User: The target is the DinB family protein from Streptomyces varsoviensis.

Target sequence: MAELPARCRGLLAGHTGYERHPDLGWTPAGYVSHITDNLRNWAERLAGARLSGAVDVPGYDPDLVAEGRSYNRIAPAAALWSLERAADAWASSVTAALDAGTVLRHAERGAQRAEDVARNNAHDGHHHLWDIQRILRYAGRPKV

Starting nanobody, numbered sequentially: EVQLVESGGGLVQAGGSLRLSCVASGIIMDLDFAAWYRQPPGNERDWVATITGGRTSYADSVKGRFTVSRDNAKNTLYLQMNSLEPEDTATYYCWDFDNNIWGQGTLVTVSS

Folding the sequences together gives this model.
């Protein structure tokens, strides 16, 4: 998770960040923003469970969030800036939750330990790095 | 078996130069989309430079000092590092986009 900002900076380097792939719903900057929002959301959820016992968490609709935040129009520099902030907040929250043995109840996944949340977020982040790579390969890789 | 092997690291005085190499084996690599990352002691891996279809891009901290290049006949990616500073001390890794693989790294130490 701590390496995601550096990975996204490296991937977007030399690209507009607004490229599109016909099978994917967002630009590279949009996927960076999705990773950001997921990390913020889970950082808050773990903090709420640890600090106040707010252990019941719903699912959320990433397409609705993407629409409301205009993922396909976000400036890539702003998306990368935001990701770094969210990664820091996530690292702080997950460390505290792990130390406290924090548990959540997810509406669809059931009981979730802080370790389970951390594993799922790492998988989600790496999956979306792969989405960004797919877009950039499609849109801009010159022929040799 | 697919492997990337970095080399050329070592100890150098501030202001000096090194050239790192990354040799791919076990596959044919076109190196059209590859990168250098570095991991300073006690820190996470950070991006250094990318080559994408002949275009090159650099982190602000290395612009004007580092140059990425490739030799497709030798299946090799290079990082020329000039005007080295103590802050450049790190283990340097190459990364291949197509196979999503990393090398083992080569240590660069820049002394004052």
């Amino acid at each position: 998770m701590a390496e995601l900002p550096a990975r996204c900076r490296g991937l977007l380097a030399g690209h507009t960040g607004y490229e599109r792939h016909p099978d994917l719903g967002w630009t590279p900057a949009g996927y960076v923003s999705h990773i950001t929002d997921n990390l913020r959301n889970w950082a808050e959820r773990l903090a709420g469970a640890r600090l106040s016992g707010a252990v019941d968490v719903p699912g959320y609709d990433p397409d609705l969030v993407a629409e409301g935040r205009s993922y396909n129009r976000i400036a890539p520099a702003a998306a990368l800036w935001s990701l770094e902030r969210a990664a820091d907040a996530w690292a702080s929250s997950v460390t505290a939750a792990l130390d406290a043995g924090t548990v959540l109840r997810h509406a669809e996944r059931g009981a979730q330990r802080a370790e389970d949340v951390a594993r799922n977020n790492a998988h989600d982040g790496h999956h979306h790095l792969w989405d960004i790579q797919r877009i950039l390969r499609y849109a801009g890789r010159p022929k040799v | 078996e697919v492997q990337l092997v970095e080399s050329g690291g070592g100890l150098v005085q501030a202001g000096g130069s090194l050239r790192l190499s990354c040799v791919a084996s076990g596959i044919i690599m076109d190196l059209d989309f590859a990168a250098w990352y570095r991991q300073p002691p006690g820190n996470e891996r950070d991006w250094v430079a990318t080559i994408t279809g002949g275009r090159t891009s650099y982190a602000d901290s290395v612009k004007g000092r580092f140059t990425v290049s490739r030799d497709n006949a030798k299946n090799t990616l290079y990082l020329q590092m000039n005007s080295l500073e103590p802050e450049d001390t790190a283990t340097y890794y190459c990364w291949d986009f197509d196979n999503n693989i990393w090398g083992q790294g080569t240590l660069v130490t820049v002394s004052s």

Expert: Every structure and binding outcome discussed here is a computational prediction, not a measurement.

User: What does W95F+F97L do?

Expert: The predicted effect is negative. In the binder's CDR3, Trp95 rests against target Leu11 and Gln133, and Phe97 against Gln133 and Arg137. With both side chains smaller, no reliable pose emerges, perhaps because they cover too little surface. The starting nanobody remains the working design.

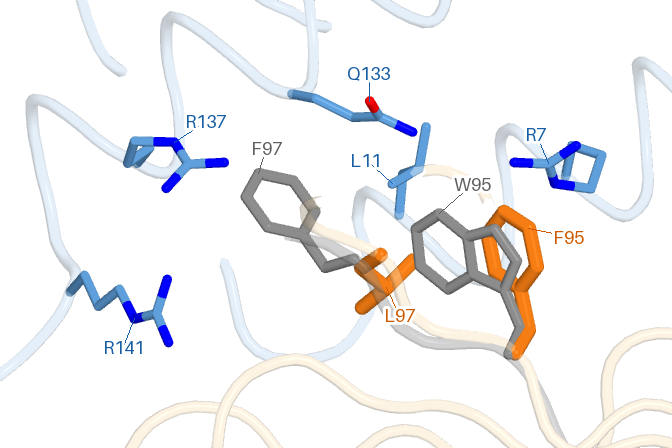
W95F+F97L near target Leu11, Gln133 and Arg137, with old side chains gray, new ones orange and target residues blue. Dashes in these pictures mark polar contacts in a single prediction; only those that persist from model to model count as bonds in the text.

User: And I28T+T56P+N100D?

Expert: The modelled interface improves greatly. Binder Asn100 in CDR3 only grazes target Arg7 and Gln133, whereas the negatively charged Asp100 forms a salt bridge with Arg7. Positions 28 and 56 make no lasting contact before or after. Elsewhere, binder Phe33 gains packing on target Leu11, though binder Glu44 nears the like-charged target Glu3. The bridge plausibly explains the gain, but no swap is tested alone. All three enter the working design.

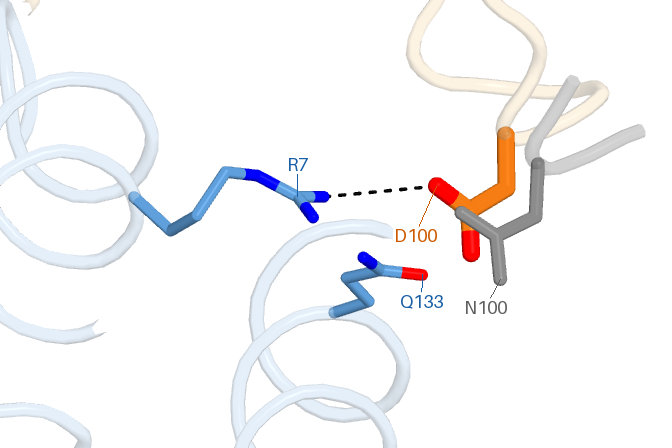
N100D beside target Arg7 and Gln133.

User: What about D32A+G53V+D98S?

Expert: This design comes out far behind in the prediction, with no dependable placement. Binder Asp32 and Asp98 lightly touch target Arg141, Asp98 also brushes Arg137, and Gly53 skims the target's tail. Such faint contacts explain little, though losing two negative charges near arginines may matter.

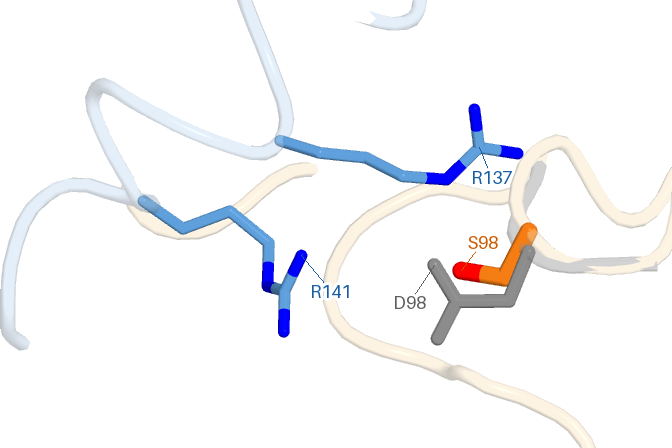
D98S with target Arg137 and Arg141.

User: How does D30N+F33I+T50P fare?

Expert: It is predicted to be very harmful. In CDR1, Asp30 pairs with target Arg141 and Phe33 lies against target Leu11 and His15, while CDR2's Thr50 hydrogen-bonds to the backbone of target Gly10. The swaps remove a charge, an aromatic ring and a hydroxyl together, so any could account for the uncertain pose.

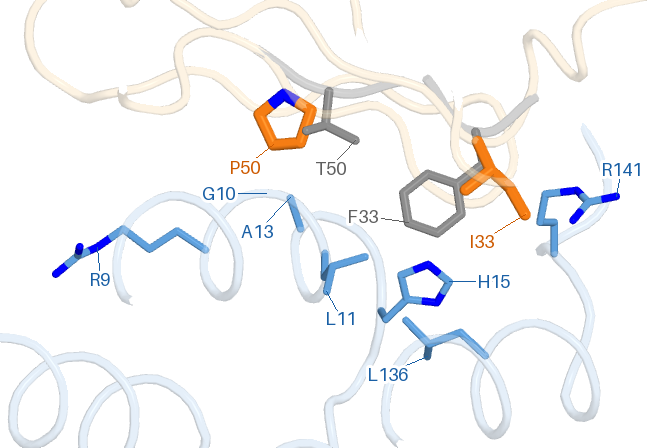
F33I+T50P around target Gly10, Leu11 and His15.

User: What happens with D32N+F97W?

Expert: The modelled interface deteriorates sharply, leaving no trustworthy pose. Binder Phe97 nestles among target Leu11, Gln133, Leu136 and Arg137, and its backbone hydrogen-bonds to Arg137. Tryptophan may be too bulky there, although neutralizing binder Asp32 could also contribute.

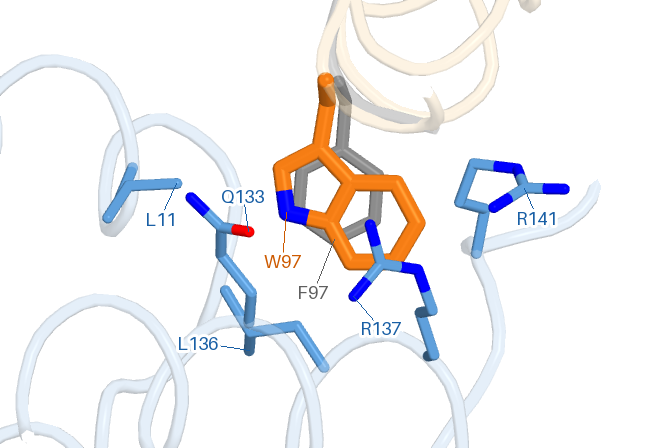
F97W among target Leu11, Gln133, Leu136 and Arg137.

User: And G53P+R55G+F97E?

Expert: The predicted effect is strongly negative, and the binder's placement is unresolved. Glutamate replaces the Phe97 ring with a charge beside target Leu11 and Leu136, probably a poor match. In CDR2, Gly53 has only glancing contacts and Arg55 no steady ones, though proline could distort the loop.

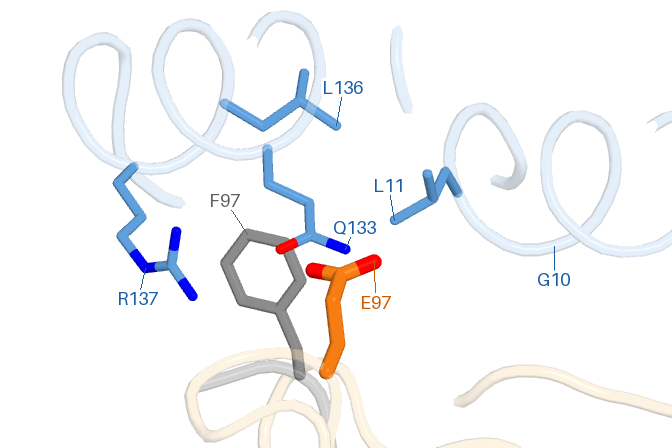
F97E near target Leu11, Leu136 and Arg137.

User: What does F33A+G53F+D98E give?

Expert: It is predicted to be highly deleterious, with no convincing pose. Alanine cannot fill the space binder Phe33 occupies against target Leu11 and His15. Phe53 adds bulk where glycine skims target Pro142 and Val144, and Glu98 lengthens an acidic side chain. Their effects cannot be separated.

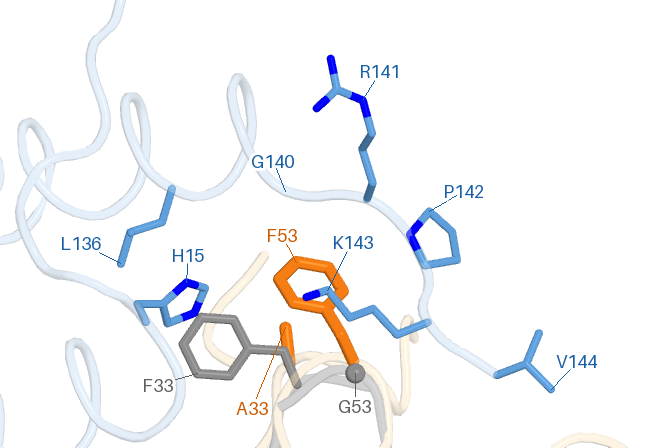
G53F+F33A with target His15, Pro142 and Val144.

User: How about D32G+F33Y+S57H?

Expert: In the prediction it falls far behind and lacks a reliable pose. Tyr33 adds a polar hydroxyl to the ring that meets target Leu11. His57 may crowd target Ala13 and Gly14, which the small serine just brushes, and Gly32 removes a charge near target Arg141.

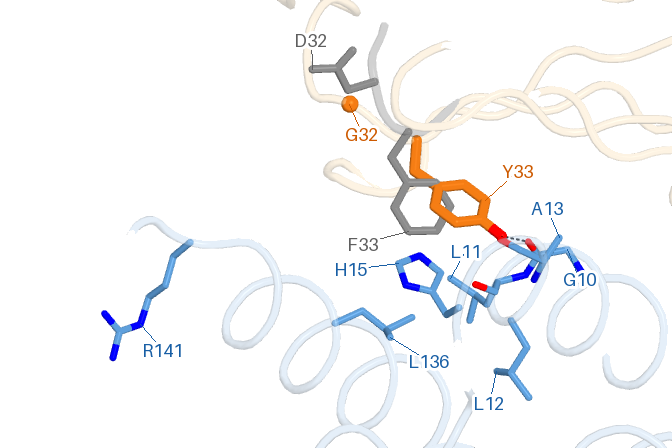
F33Y+D32G near target Leu11, His15 and Arg141.

User: What comes of M29F+R55G?

Expert: The pair is predicted to be helpful. Neither binder position steadily touches the target before or after, so the effect is presumably indirect, perhaps through loop shape. Binder Asp30 switches its salt bridge from target Arg141 to Arg137, Phe33 trades target His15 for Gly10, and Ser57 settles against target Ala13. Binder Glu44 also loses its close approach to target Glu3. Both swaps join the working design, suggesting that R55G was not the problem in the earlier combination.

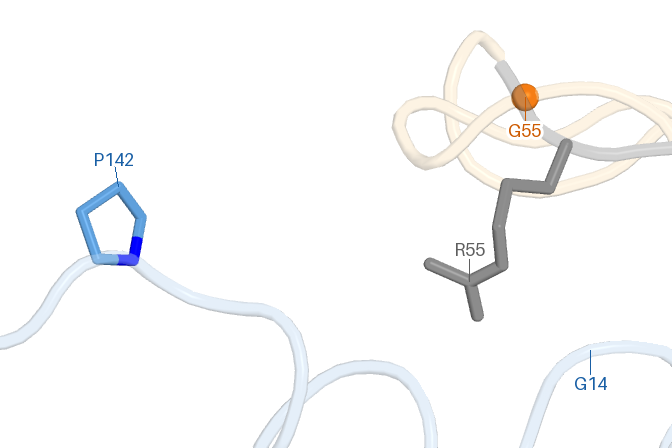
R55G with target Gly14 and Pro142.

User: And F97S+D98E?

Expert: The modelled interface deteriorates badly. Binder Phe97 now sits against target Leu11, Leu129, Trp130 and Gln133, a largely hydrophobic patch that serine cannot cover. Binder Asp98 leans on Trp130 and pairs with Arg137, and glutamate keeps that charge but changes its reach. No clear pose results, and the missing ring seems the likelier cause.

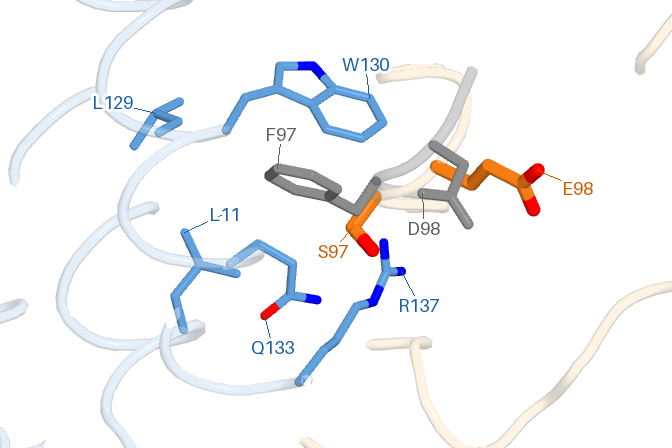
F97S+D98E beside target Leu129, Trp130 and Arg137.

User: What about D30N+D32Y?

Expert: This is predicted to be very deleterious, leaving the pose in doubt. Binder Asp30 forms a salt bridge with target Arg137, and Asp32 lies at that arginine's edge. Neutralizing both probably weakens CDR1's attraction to it.

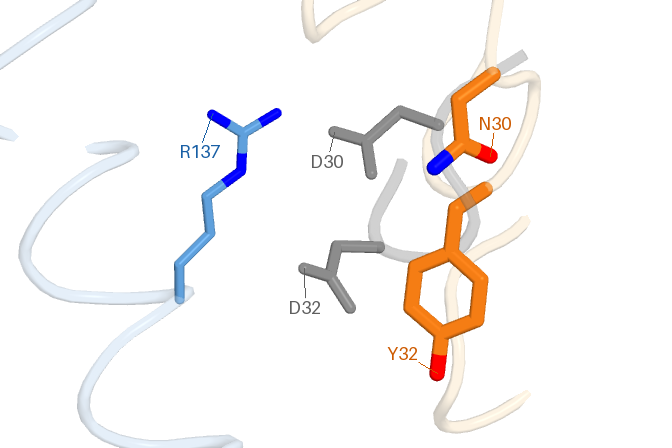
D30N+D32Y next to target Arg137.

User: How does D30Y+F33Q do?

Expert: It comes out far behind in the prediction, without a credible placement. Tyr30 cannot form a salt bridge with target Arg137, and polar Gln33 is likely a poor substitute for a flat ring against target Gly10 and Leu11.

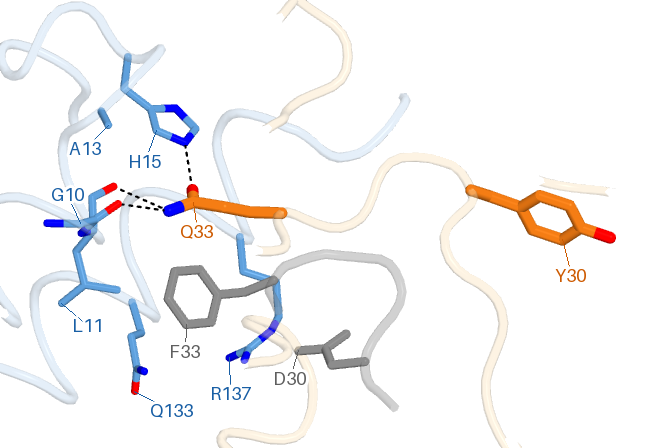
F33Q+D30Y with target Gly10, Leu11 and Arg137.

User: And D30Q+D98M?

Expert: The predicted effect is heavily negative. Both binder aspartates pair with target Arg137, one from CDR1 and one from CDR3. Neither replacement is charged, which may be why no stable arrangement is found.

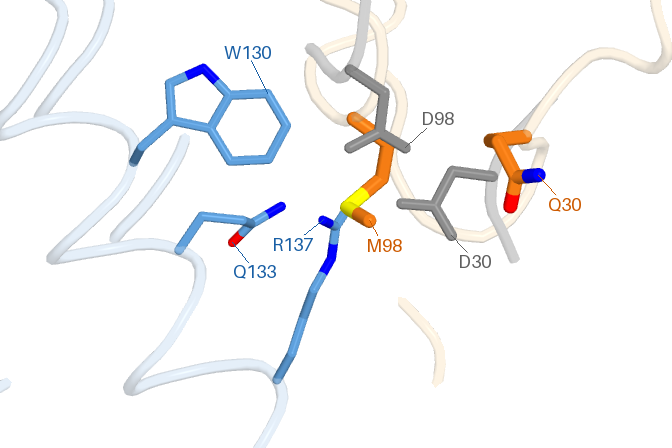
D98M+D30Q near target Trp130 and Arg137.

User: What does F33Y+T50S do?

Expert: It is predicted to be severely harmful, with the pose again uncertain. Binder Phe33 packs against target Gly10 and Leu11, and Thr50 hydrogen-bonds to Gly10's backbone. Tyrosine keeps the ring and serine the hydroxyl, so the size of the loss is hard to explain. The fit here may be too exact for an extra hydroxyl or a missing methyl.

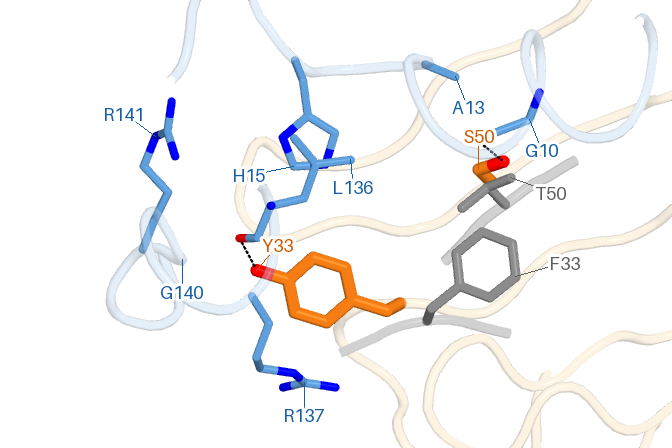
F33Y+T50S around target Gly10, Ala13 and His15.

User: What about F29L+T52R?

Expert: This design is predicted to be beneficial. Binder Thr52 in CDR2 has no steady contact, but the longer Arg52 reaches the target. It hydrogen-bonds to the Leu11 backbone, His15 and Gln133, and packs against His15 and Leu136. Arginine suits this mixed site, offering several hydrogen-bond donors on a nonpolar stem. Position 29 still makes no lasting contact, so Arg52 probably drives the gain, though it is not tested alone. The working design takes both swaps.

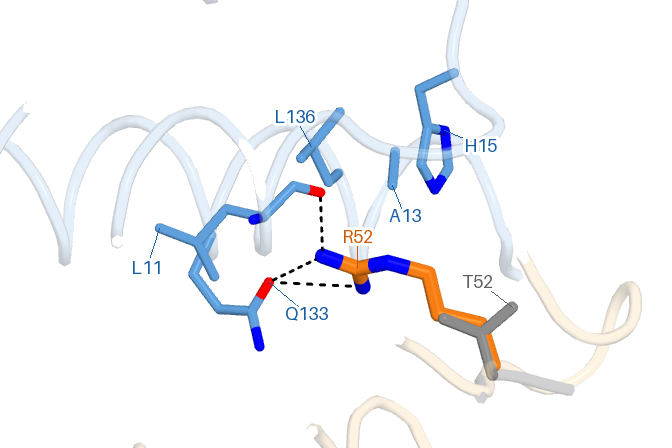
T52R among target Leu11, His15, Gln133 and Leu136.

User: And D30N+D32T?

Expert: The modelled interface deteriorates markedly, and no firm pose remains. Binder Asp30 and Asp32 now both form salt bridges with target Arg137. Asparagine and threonine are polar but neutral, suggesting that polarity cannot replace charge here.

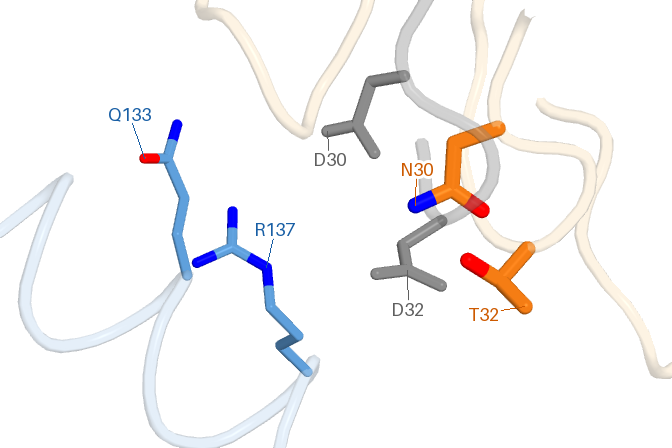
D30N+D32T beside target Gln133 and Arg137.

User: How does R52M+W95M turn out?

Expert: It lands far behind in the prediction, with no reliable placement. Met52 is long but lacks arginine's donors for target Leu11, His15 and Gln133. Met95 gives up the broad ring that now rests on target Arg7. Either loss could be responsible.

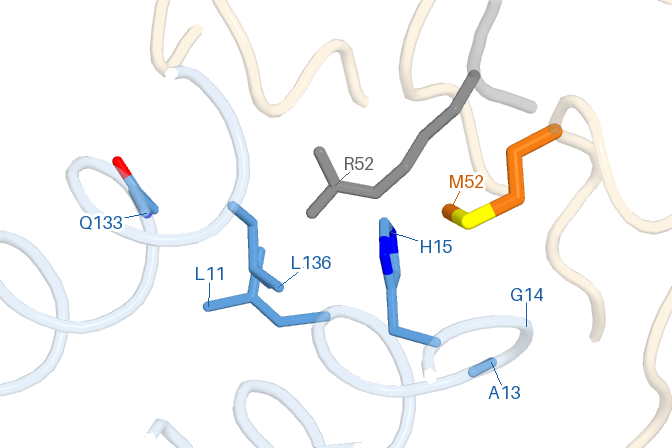
R52M with target Leu11, His15 and Gln133.

User: Which design is best overall?

Expert: The working design carrying I28T+M29L+T52R+R55G+T56P+N100D. It comes out far ahead of the start in the prediction, with a confidently modelled interface.

Final sequence: EVQLVESGGGLVQAGGSLRLSCVASGITLDLDFAAWYRQPPGNERDWVATIRGGGPSYADSVKGRFTVSRDNAKNTLYLQMNSLEPEDTATYYCWDFDNDIWGQGTLVTVSS

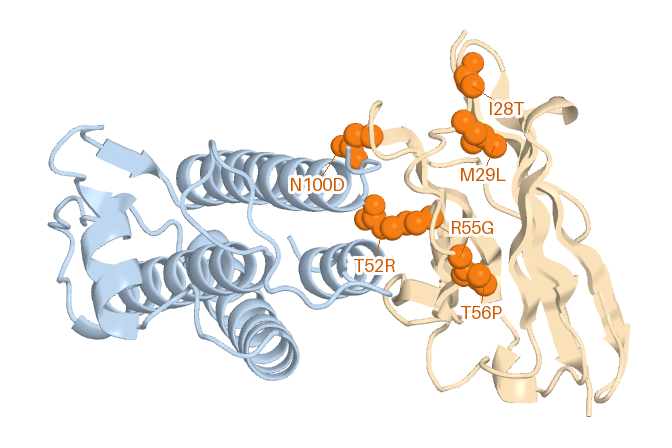
The whole final complex, with the target pale blue, the binder pale orange and side chains that differ from the start as orange spheres.

User: What does this target want from a binder?

Expert: The predictions favor acidic side chains facing its arginines: binder Asp30, Asp32 and Asp98 around target Arg137, and Asp100 at target Arg7. They favor phenylalanine at binder position 33, against target Gly10 and Leu11, and at 97, against target Leu11, Leu129 and Trp130, with Trp95 on Arg7. In CDR2, they favor Thr50 bonding to the target backbone and a long hydrogen-bond donor, Arg52, reaching target His15 and Gln133.

The binder's framework also contributes, though no swap tests it. Tyr37, Trp47 and Trp102 cover the target between Ala6 and Ala13, while Arg45 and Asp46 pair with target Glu3 and Arg9.

The predictions argue against neutralizing the aspartates around target Arg137, replacing the binder's rings at 33, 95 and 97 even with similar ones, or changing Thr50 or Arg52. Because every design combines swaps, these preferences are inferences rather than isolated effects.